# Substitutions in a helical minibinder against a DUF4279 domain

A phenylalanine sat at the tip of a strand in our target, a DUF4279 domain-containing protein from Alphaproteobacteria. The site ran from there across several strands to the C-terminal tail, mixing hydrophobic side chains with arginines. Our binder had 84 residues in three helices.

The target sequence: MAKRKLNEDDKGEPRRVDVQLLIRHPTMNPAEITAALGIEPLISLGVGQPRRGFNGKLLGGTYRFTAWRHSIRYELSAQWFADKITMLVDRLLPHEAFLLNLRATGGKAEISVTFFSDGHLGDNVPIETLAKMADLQLDFGIECFVVPQSDSLHRSVELD

The starting binder: SEAERERLQEKADYVVARFDRIEEKVERNDGSNAEEILFKMEELLAEMEILVEELEDGGYLDAAINVKALWDTVEQWKSDLEAR

Predicted structure:
């Protein structure tokens, strides 16, 4: 029976929000990104390096792009995710020259927000933050997964 | 701990959601943005690998097996798309 328990407070379970810095580059070594930004990535894949999977096993082929990702998870309860975007942008301001060169040499950098929506999420990113993002040549990504209302079964991975 | 279980459950939910999104792109068979789709596949594969390690370390072995099955599927889609 895939039914929610109706006795619980359905109003109160906040979902967390991920705010991410994603960088891709056709030629740059991901260690250079880490060194330049002083930020440790969750994902660091080097273009042209052999692909490796579980336990370091070779998969065949090489990575097509450098992929570098930093992710910060925030509790959504009373927090405004636009403030977290502003904080990340402000942290990146000292690295303007690196970020401009990254784009000039074929790379892309993006600040991304990821969350599940139950219809109660929204925020305003201030014009000053947007102007700073433009100066730093940062794309803005939004990944919202709409949680289906109800009794439909969906693919899931349950930790039980 | 319950806090760790909730954290890992949320990561698994994101992985499944991204898997479903890639599945939609693959099923469209439209051919545009193949490079972007391949990049997203590589990112998801890496994310799933990290999650599997965390699930196994936490003792959530059935969940790890399920994520590995999703990994296999994305790897096959990636290989198929590269062959086009």
């Amino acid at each position: 029976m895939a039914k929610r328990k109706l006795n619980e407070d359905d109003k109160g379970e906040p979902r967390r929000v991920d705010v991410q810095l994603l960088i891709r580059h056709p030629t740059m070594n991901p260690a250079e990104i880490t060194a330049a930004l002083g930020i440790e990535p969750l994902i660091s894949l080097g273009v042209g390096q052999p692909r490796r999977g579980f336990n370091g096993k070779l998969l065949g082929g090489t990575y097509r792009f450098t992929a570098w990702r930093h992710s910060i998870r925030y509790e959504l309860s009373a927090q405004w995710f636009a403030d977290k975007i502003t904080m990340l942008v402000d942290r990146l301001l000292p690295h303007e020259a690196f970020l401009l060169n990254l784009r000039a040499t074929g790379g892309k950098a993006e600040i991304s927000v990821t969350f599940f929506s139950d219809g109660h999420l929204g925020d305003n990113v201030p014009i000053e933050t947007l102007a700073k993002m433009a100066d730093l040549q940062l794309d803005f990504g939004i990944e919202c997964f709409v949680v289906p209302q109800s009794d439909s079964l969906h693919r899931s991975v349950e930790l039980d | 701990s319950e806090a760790e279980r909730e954290r890992l459950q949320e990561k698994a939910d994101y992985v499944v959601a991204r898997f479903d999104r890639i599945e939609e792109k693959v099923e469209r068979n439209d051919g545009s943005n193949a490079e972007e789709i391949l990049f997203k596949m590589e990112e998801l594969l890496a994310e799933m690998e990290i999650l599997v390690e965390e699930l196994e370390d936490g003792g959530y072995l059935d969940a790890a097996i399920n994520v590995k099955a999703l990994w296999d599927t994305v790897e096959q889609w990636k290989s198929d798309l590269e062959a086009r």

All structures and binding effects here were model predictions, and experiments might tell a different story. Each mutant was built on the working design, the best binder up to that point, and compared with it.

1. We began with E42F in helix 2, where the glutamate only grazed the target's L45, R51, Y63 and R64. Carrying E42F, the binder was predicted to be impaired in binding, and the starting design stayed. The ring reached target Y63, F65 and A67, but binder F39 lost A67, so the newcomer may have crowded its neighbor.

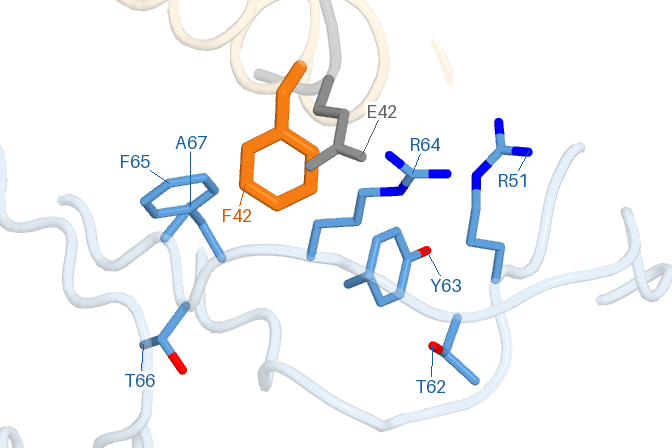
E42F near target Y63, F65 and A67, with the old side chain gray, the new one orange and target residues blue. These views use one predicted model apiece and draw its polar contacts as dashes; only those that persist from model to model count as bonds in the text.

2. F19V shrank a helix 1 side chain that rested on target R155. Given F19V, the model expected improved binding, and this became the working design. Valine still met R155, while binder E43 gained contact with target L22. Perhaps the smaller residue let the binder settle differently, though the contacts offered little explanation.

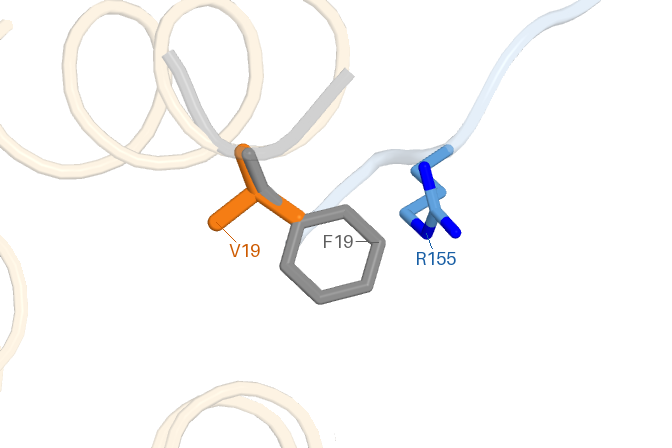
F19V beside target R155.

3. Next door, D20N neutralized an aspartate that formed a salt bridge with target R155. D20N left the predicted hold on the target tighter and was kept. Asparagine hydrogen-bonded to the same arginine, so a neutral partner apparently sufficed. The gain itself was unexplained, since binder A17 lost target F116 and binder E43 lost target L22.

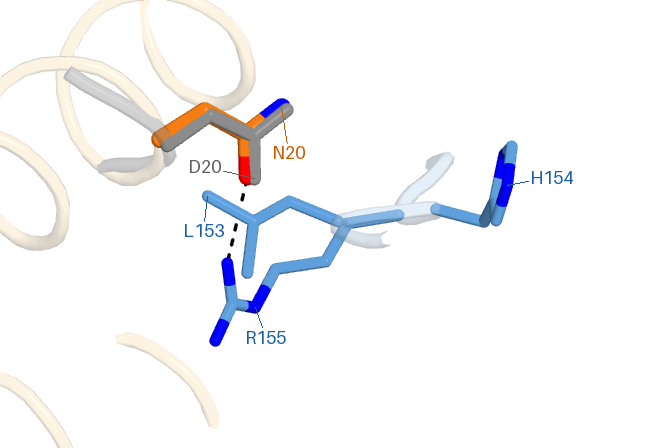
D20N beside target H154 and R155.

4. E36D/E43L replaced two helix 2 glutamates, salt-bridged to target R24 and R69 respectively. This variant probably bound better, according to the model, and both substitutions were carried forward. D36 kept its bridge, albeit near the target's acidic E110, and L43 nestled against target L22, I43 and A67. Binder R21 also engaged target E143 and F145. Leucine plausibly suited that hydrophobic patch better than a charge did, but neither substitution was tested alone.

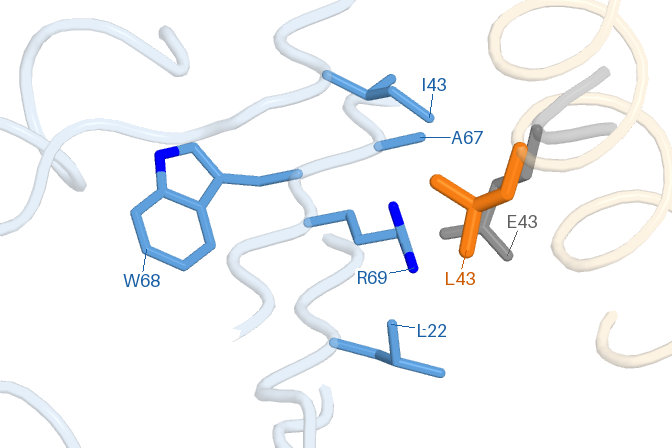
E43L among target L22, I43, A67 and R69.

5. In K11M/E47R, the helix 1 lysine had only brushed target Y74, and the helix 2 glutamate target I43 and R69. Carrying both, the binder was essentially unchanged in predicted binding, so the working design stood. M11 met target R73 and R47 met target L42, but R47 also brought its positive charge near target R69, possibly offsetting any benefit.

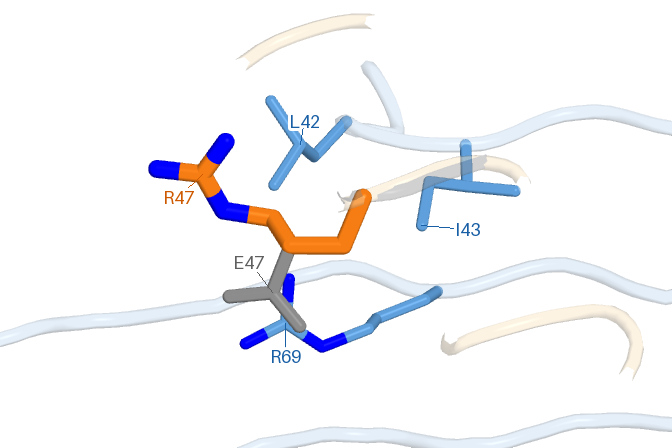
E47R near target L42, I43 and R69.

6. W71L altered the helix 3 tryptophan that lay against target F54, the strand-tip phenylalanine, and L59. Given W71L, the model expected greatly diminished binding, and tryptophan stayed. Leucine made no lasting contact with the target, and binder K68 lost F54 as well. Hydrophobicity alone seemed insufficient without the reach and broad face of the indole ring.

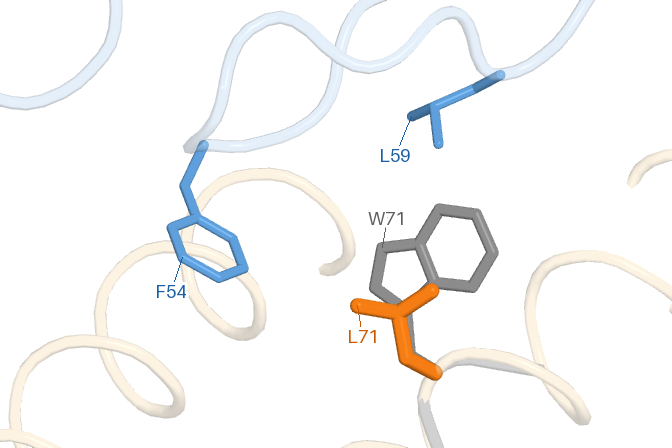
W71L opposite target F54 and L59.

7. Y14D/K40R changed a helix 1 tyrosine touching target D18, R73, T114 and F116, and a helix 2 lysine that skimmed target L22 and E110. The pair left the modelled hold tighter and joined the working design. D14 formed salt bridges with target R16 and R73 and retained F116, although it sat near the like-charged D18. R40 bridged to target E110. Better charge pairing was a plausible reason, but the credit could not be divided.

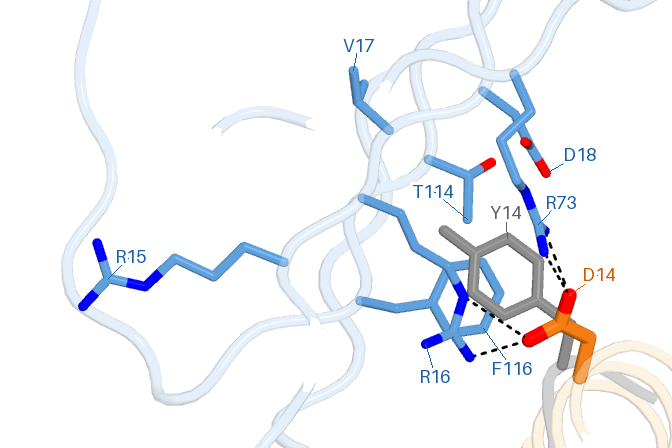
Y14D among target R16, D18, R73 and F116.

8. F39G removed a helix 2 ring that touched target L22, I23, R24, F65 and A67. This variant probably bound far worse, the model said, and it was discarded. Glycine hardly reached R24 and F65, binder L43 lost target L22, and binder E35 lost its backbone hydrogen bond to target R24. The ring likely anchored this whole patch, and glycine may also have loosened the helix.

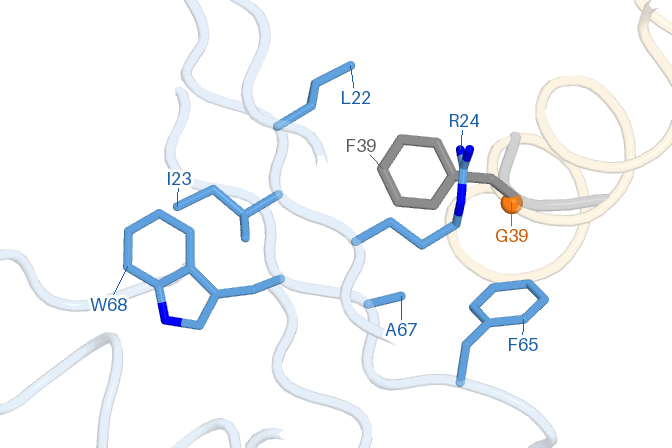
F39G facing target L22, I23, R24, F65 and A67.

9. E23D/E42A shortened two glutamates, the first salt-bridged to target R155 and the second now lying against target Y63 and F65. Carrying these, the binder was predicted to bind about as before, and neither was adopted. D23 preserved the bridge and A42 still touched F65. Position 42 thus seemed to tolerate a small residue more readily than a bulky ring.

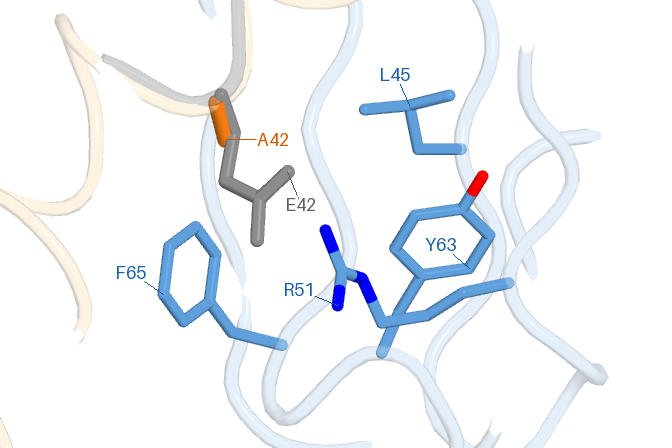
E42A near target Y63 and F65.

10. A12Q enlarged a helix 1 alanine resting on V157 in the target's tail. Given A12Q, the model expected unaltered binding, and alanine remained. Glutamine added contact with target S156 and a hydrogen bond to the V157 backbone, but binder V19 and N20 lost their interactions with target R155. One grip on the tail had apparently been traded for another.

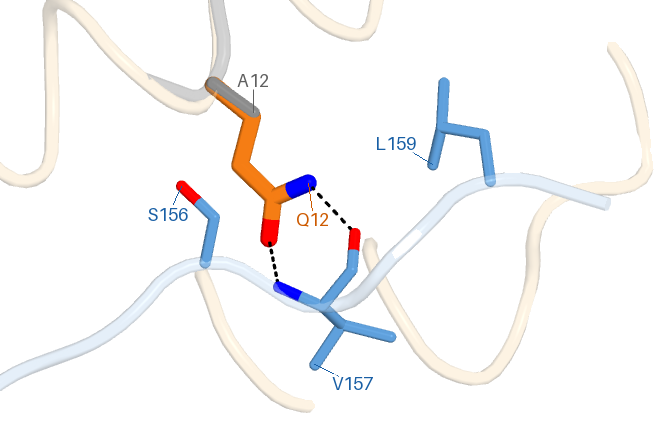
A12Q beside target S156 and V157.

11. Q9M replaced a helix 1 glutamine that hydrogen-bonded to the backbone of target V157 and L159 and leaned on L159. Q9M left the predicted hold much as it was and was set aside. Methionine kept the L159 contact without the hydrogen bonds, while binder L55 lost L159. Those bonds may have been worth little in a region where water could replace them.

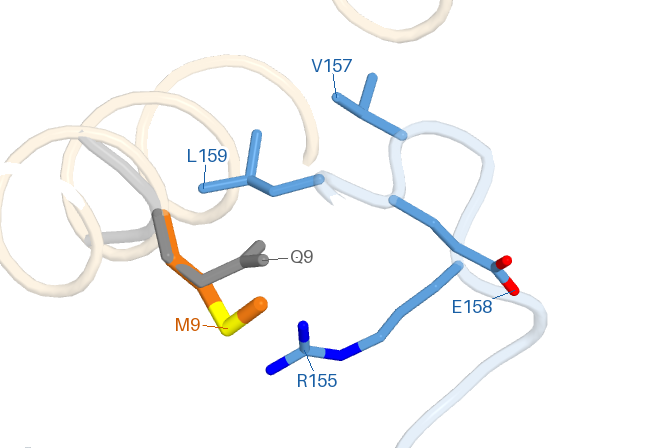
Q9M beside target V157 and L159.

12. A17M/L70W enlarged a helix 1 alanine touching target F145 and a helix 3 leucine at the fringe of target R155 and V157. The variant probably bound about equally, by the model's estimate, and was not kept. M17 reached target F116, F145 and V147, and W70 met target S156 and V157. However, binder A12 and V67 lost V157, so the added bulk may have displaced existing contacts.

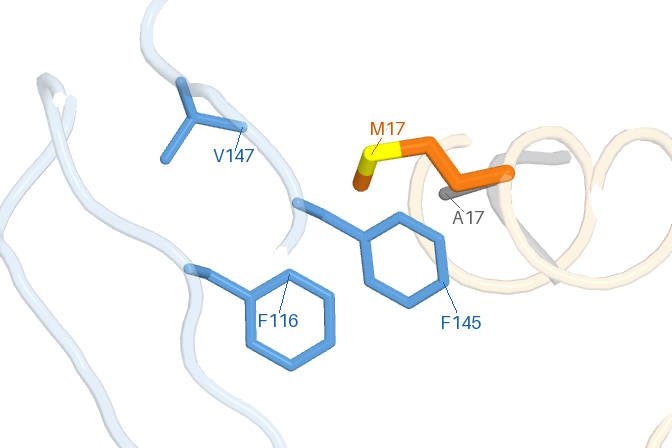
A17M near target F116, F145 and V147.

13. E6D/E75Y changed a helix 1 glutamate with no lasting target contact and a helix 3 glutamate salt-bridged to target R51. Carrying the pair, the binder was about unchanged in computed binding, and the working design remained. D6 stayed clear of the target, Y75 lay against R51, and binder E42 formed a bridge to that arginine, perhaps compensating.

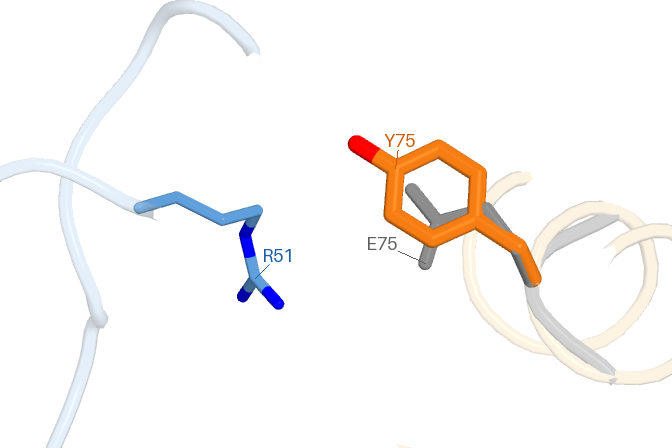
E75Y beside target R51.

14. D14Y/M48Y restored tyrosine where aspartate had bridged target R16 and R73 and touched F116, and replaced a helix 2 methionine that grazed target F54. Given both, the model expected diminished binding, and they were dropped. Y14 touched R16, R73 and F116 and hydrogen-bonded to the R16 backbone, while Y48 still only grazed F54. Tyrosine may have fitted position 14 less well, though Y48 could have contributed.

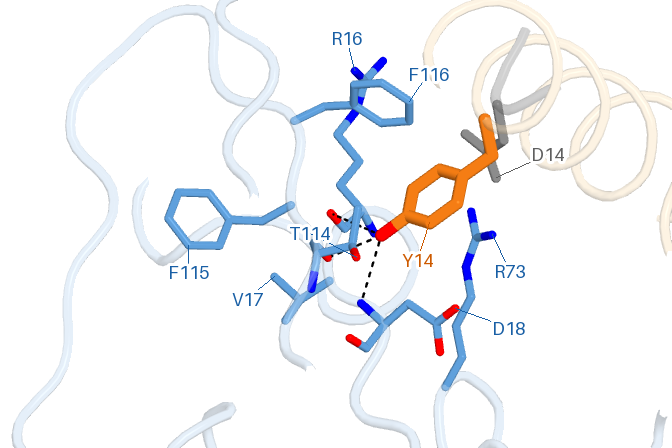
D14Y among target R16, R73 and F116.

15. E56Q neutralized a helix 2 glutamate in marginal contact with target N55. It left the expected hold as it was and was not retained. Glutamine was just as peripheral, which suggested that charge mattered little here.

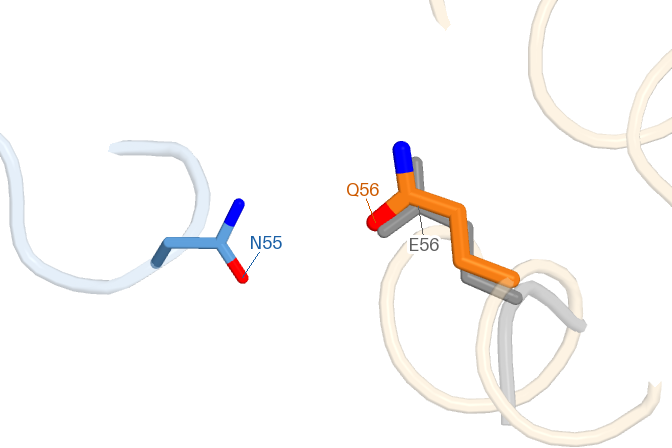
E56Q near target N55.

16. D14H/E49I again replaced the aspartate bridging target R16 and R73, along with a helix 2 glutamate resting on target G53 and F54. This variant probably bound about equally, as modelled, and the working design stood. H14 hydrogen-bonded to R73 and kept F116, while I49 covered the same residues as the glutamate. The salt bridges at position 14 therefore looked replaceable.

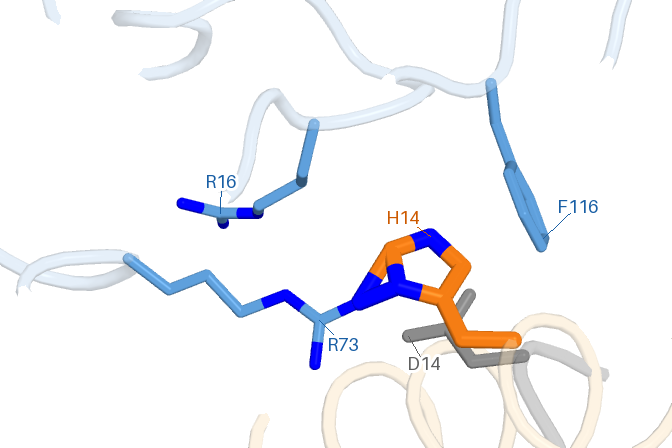
D14H near target R16, R73 and F116.

17. A3M/L8F enlarged two helix 1 residues, an alanine without sustained target contact and a leucine that brushed target L159. Carrying them, the binder showed no clear change in predicted binding, and neither was taken up. M3 found no partner, and F8 settled against L159. That leucine already had several binder neighbors, so another may have added little.

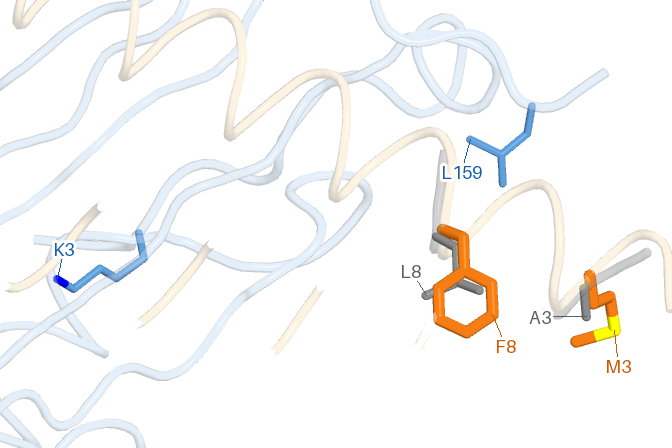
L8F and A3M, with target L159 and K3.

18. D14P, on its own, removed the aspartate that paired with target R16 and R73 and touched F116. Given D14P, the model expected roughly unaltered binding, and aspartate stayed. Proline kept only F116, while binder R18 gained a bridge to target E143. Since both proline and histidine were tolerated, shedding the tyrosine may have mattered more than adding a charge.

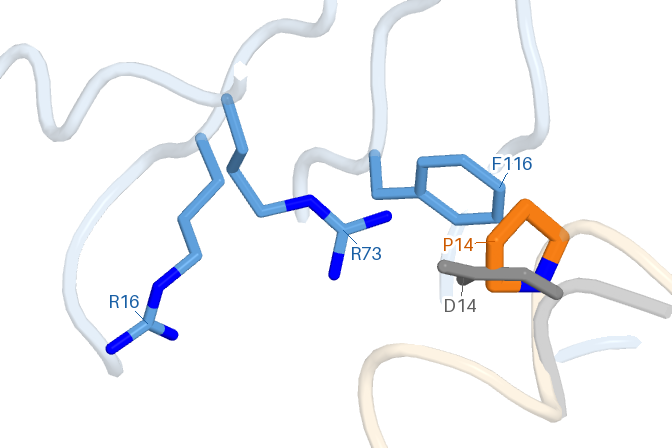
D14P near target R16, R73 and F116.

The best design overall was mutant 7, carrying Y14D/F19V/D20N/E36D/K40R/E43L. It was predicted to bind far better than the start, with a confidently modelled interface.

Its sequence: SEAERERLQEKADDVVARVNRIEEKVERNDGSNAEDILFRMELLLAEMEILVEELEDGGYLDAAINVKALWDTVEQWKSDLEAR

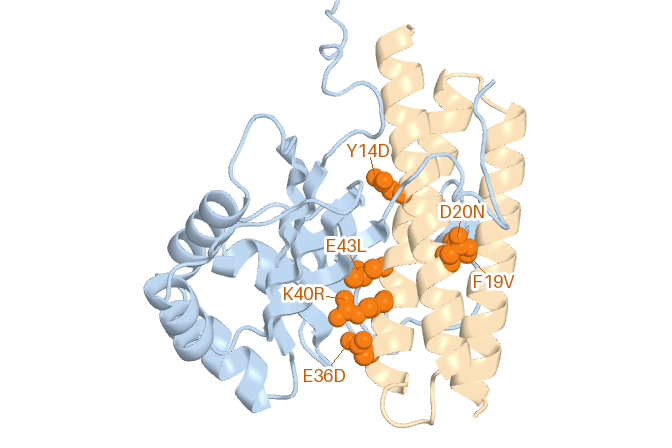
The final complex, with the target pale blue, the binder pale orange and side chains that differ from the start as orange spheres.

So what did this target want? Above all, the predictions favored two large aromatic residues on the binder: F39 over target L22, R24, F65 and A67, and W71 against target F54 and L59. They also favored a combination that placed leucine at binder position 43, facing target L22, I43 and A67, with aspartate at 36 opposite target R24.

In helix 1, they preferred valine at 19 and asparagine at 20, both beside target R155. Position 14 did well with aspartate, histidine or proline against target F116, in designs where binder R40 was available to pair with target E110.

The predictions argued against shrinking either aromatic residue, putting phenylalanine at 42 and, less certainly, returning tyrosine to 14. Larger side chains around the tail's V157 and L159 made new contacts but brought no predicted gain.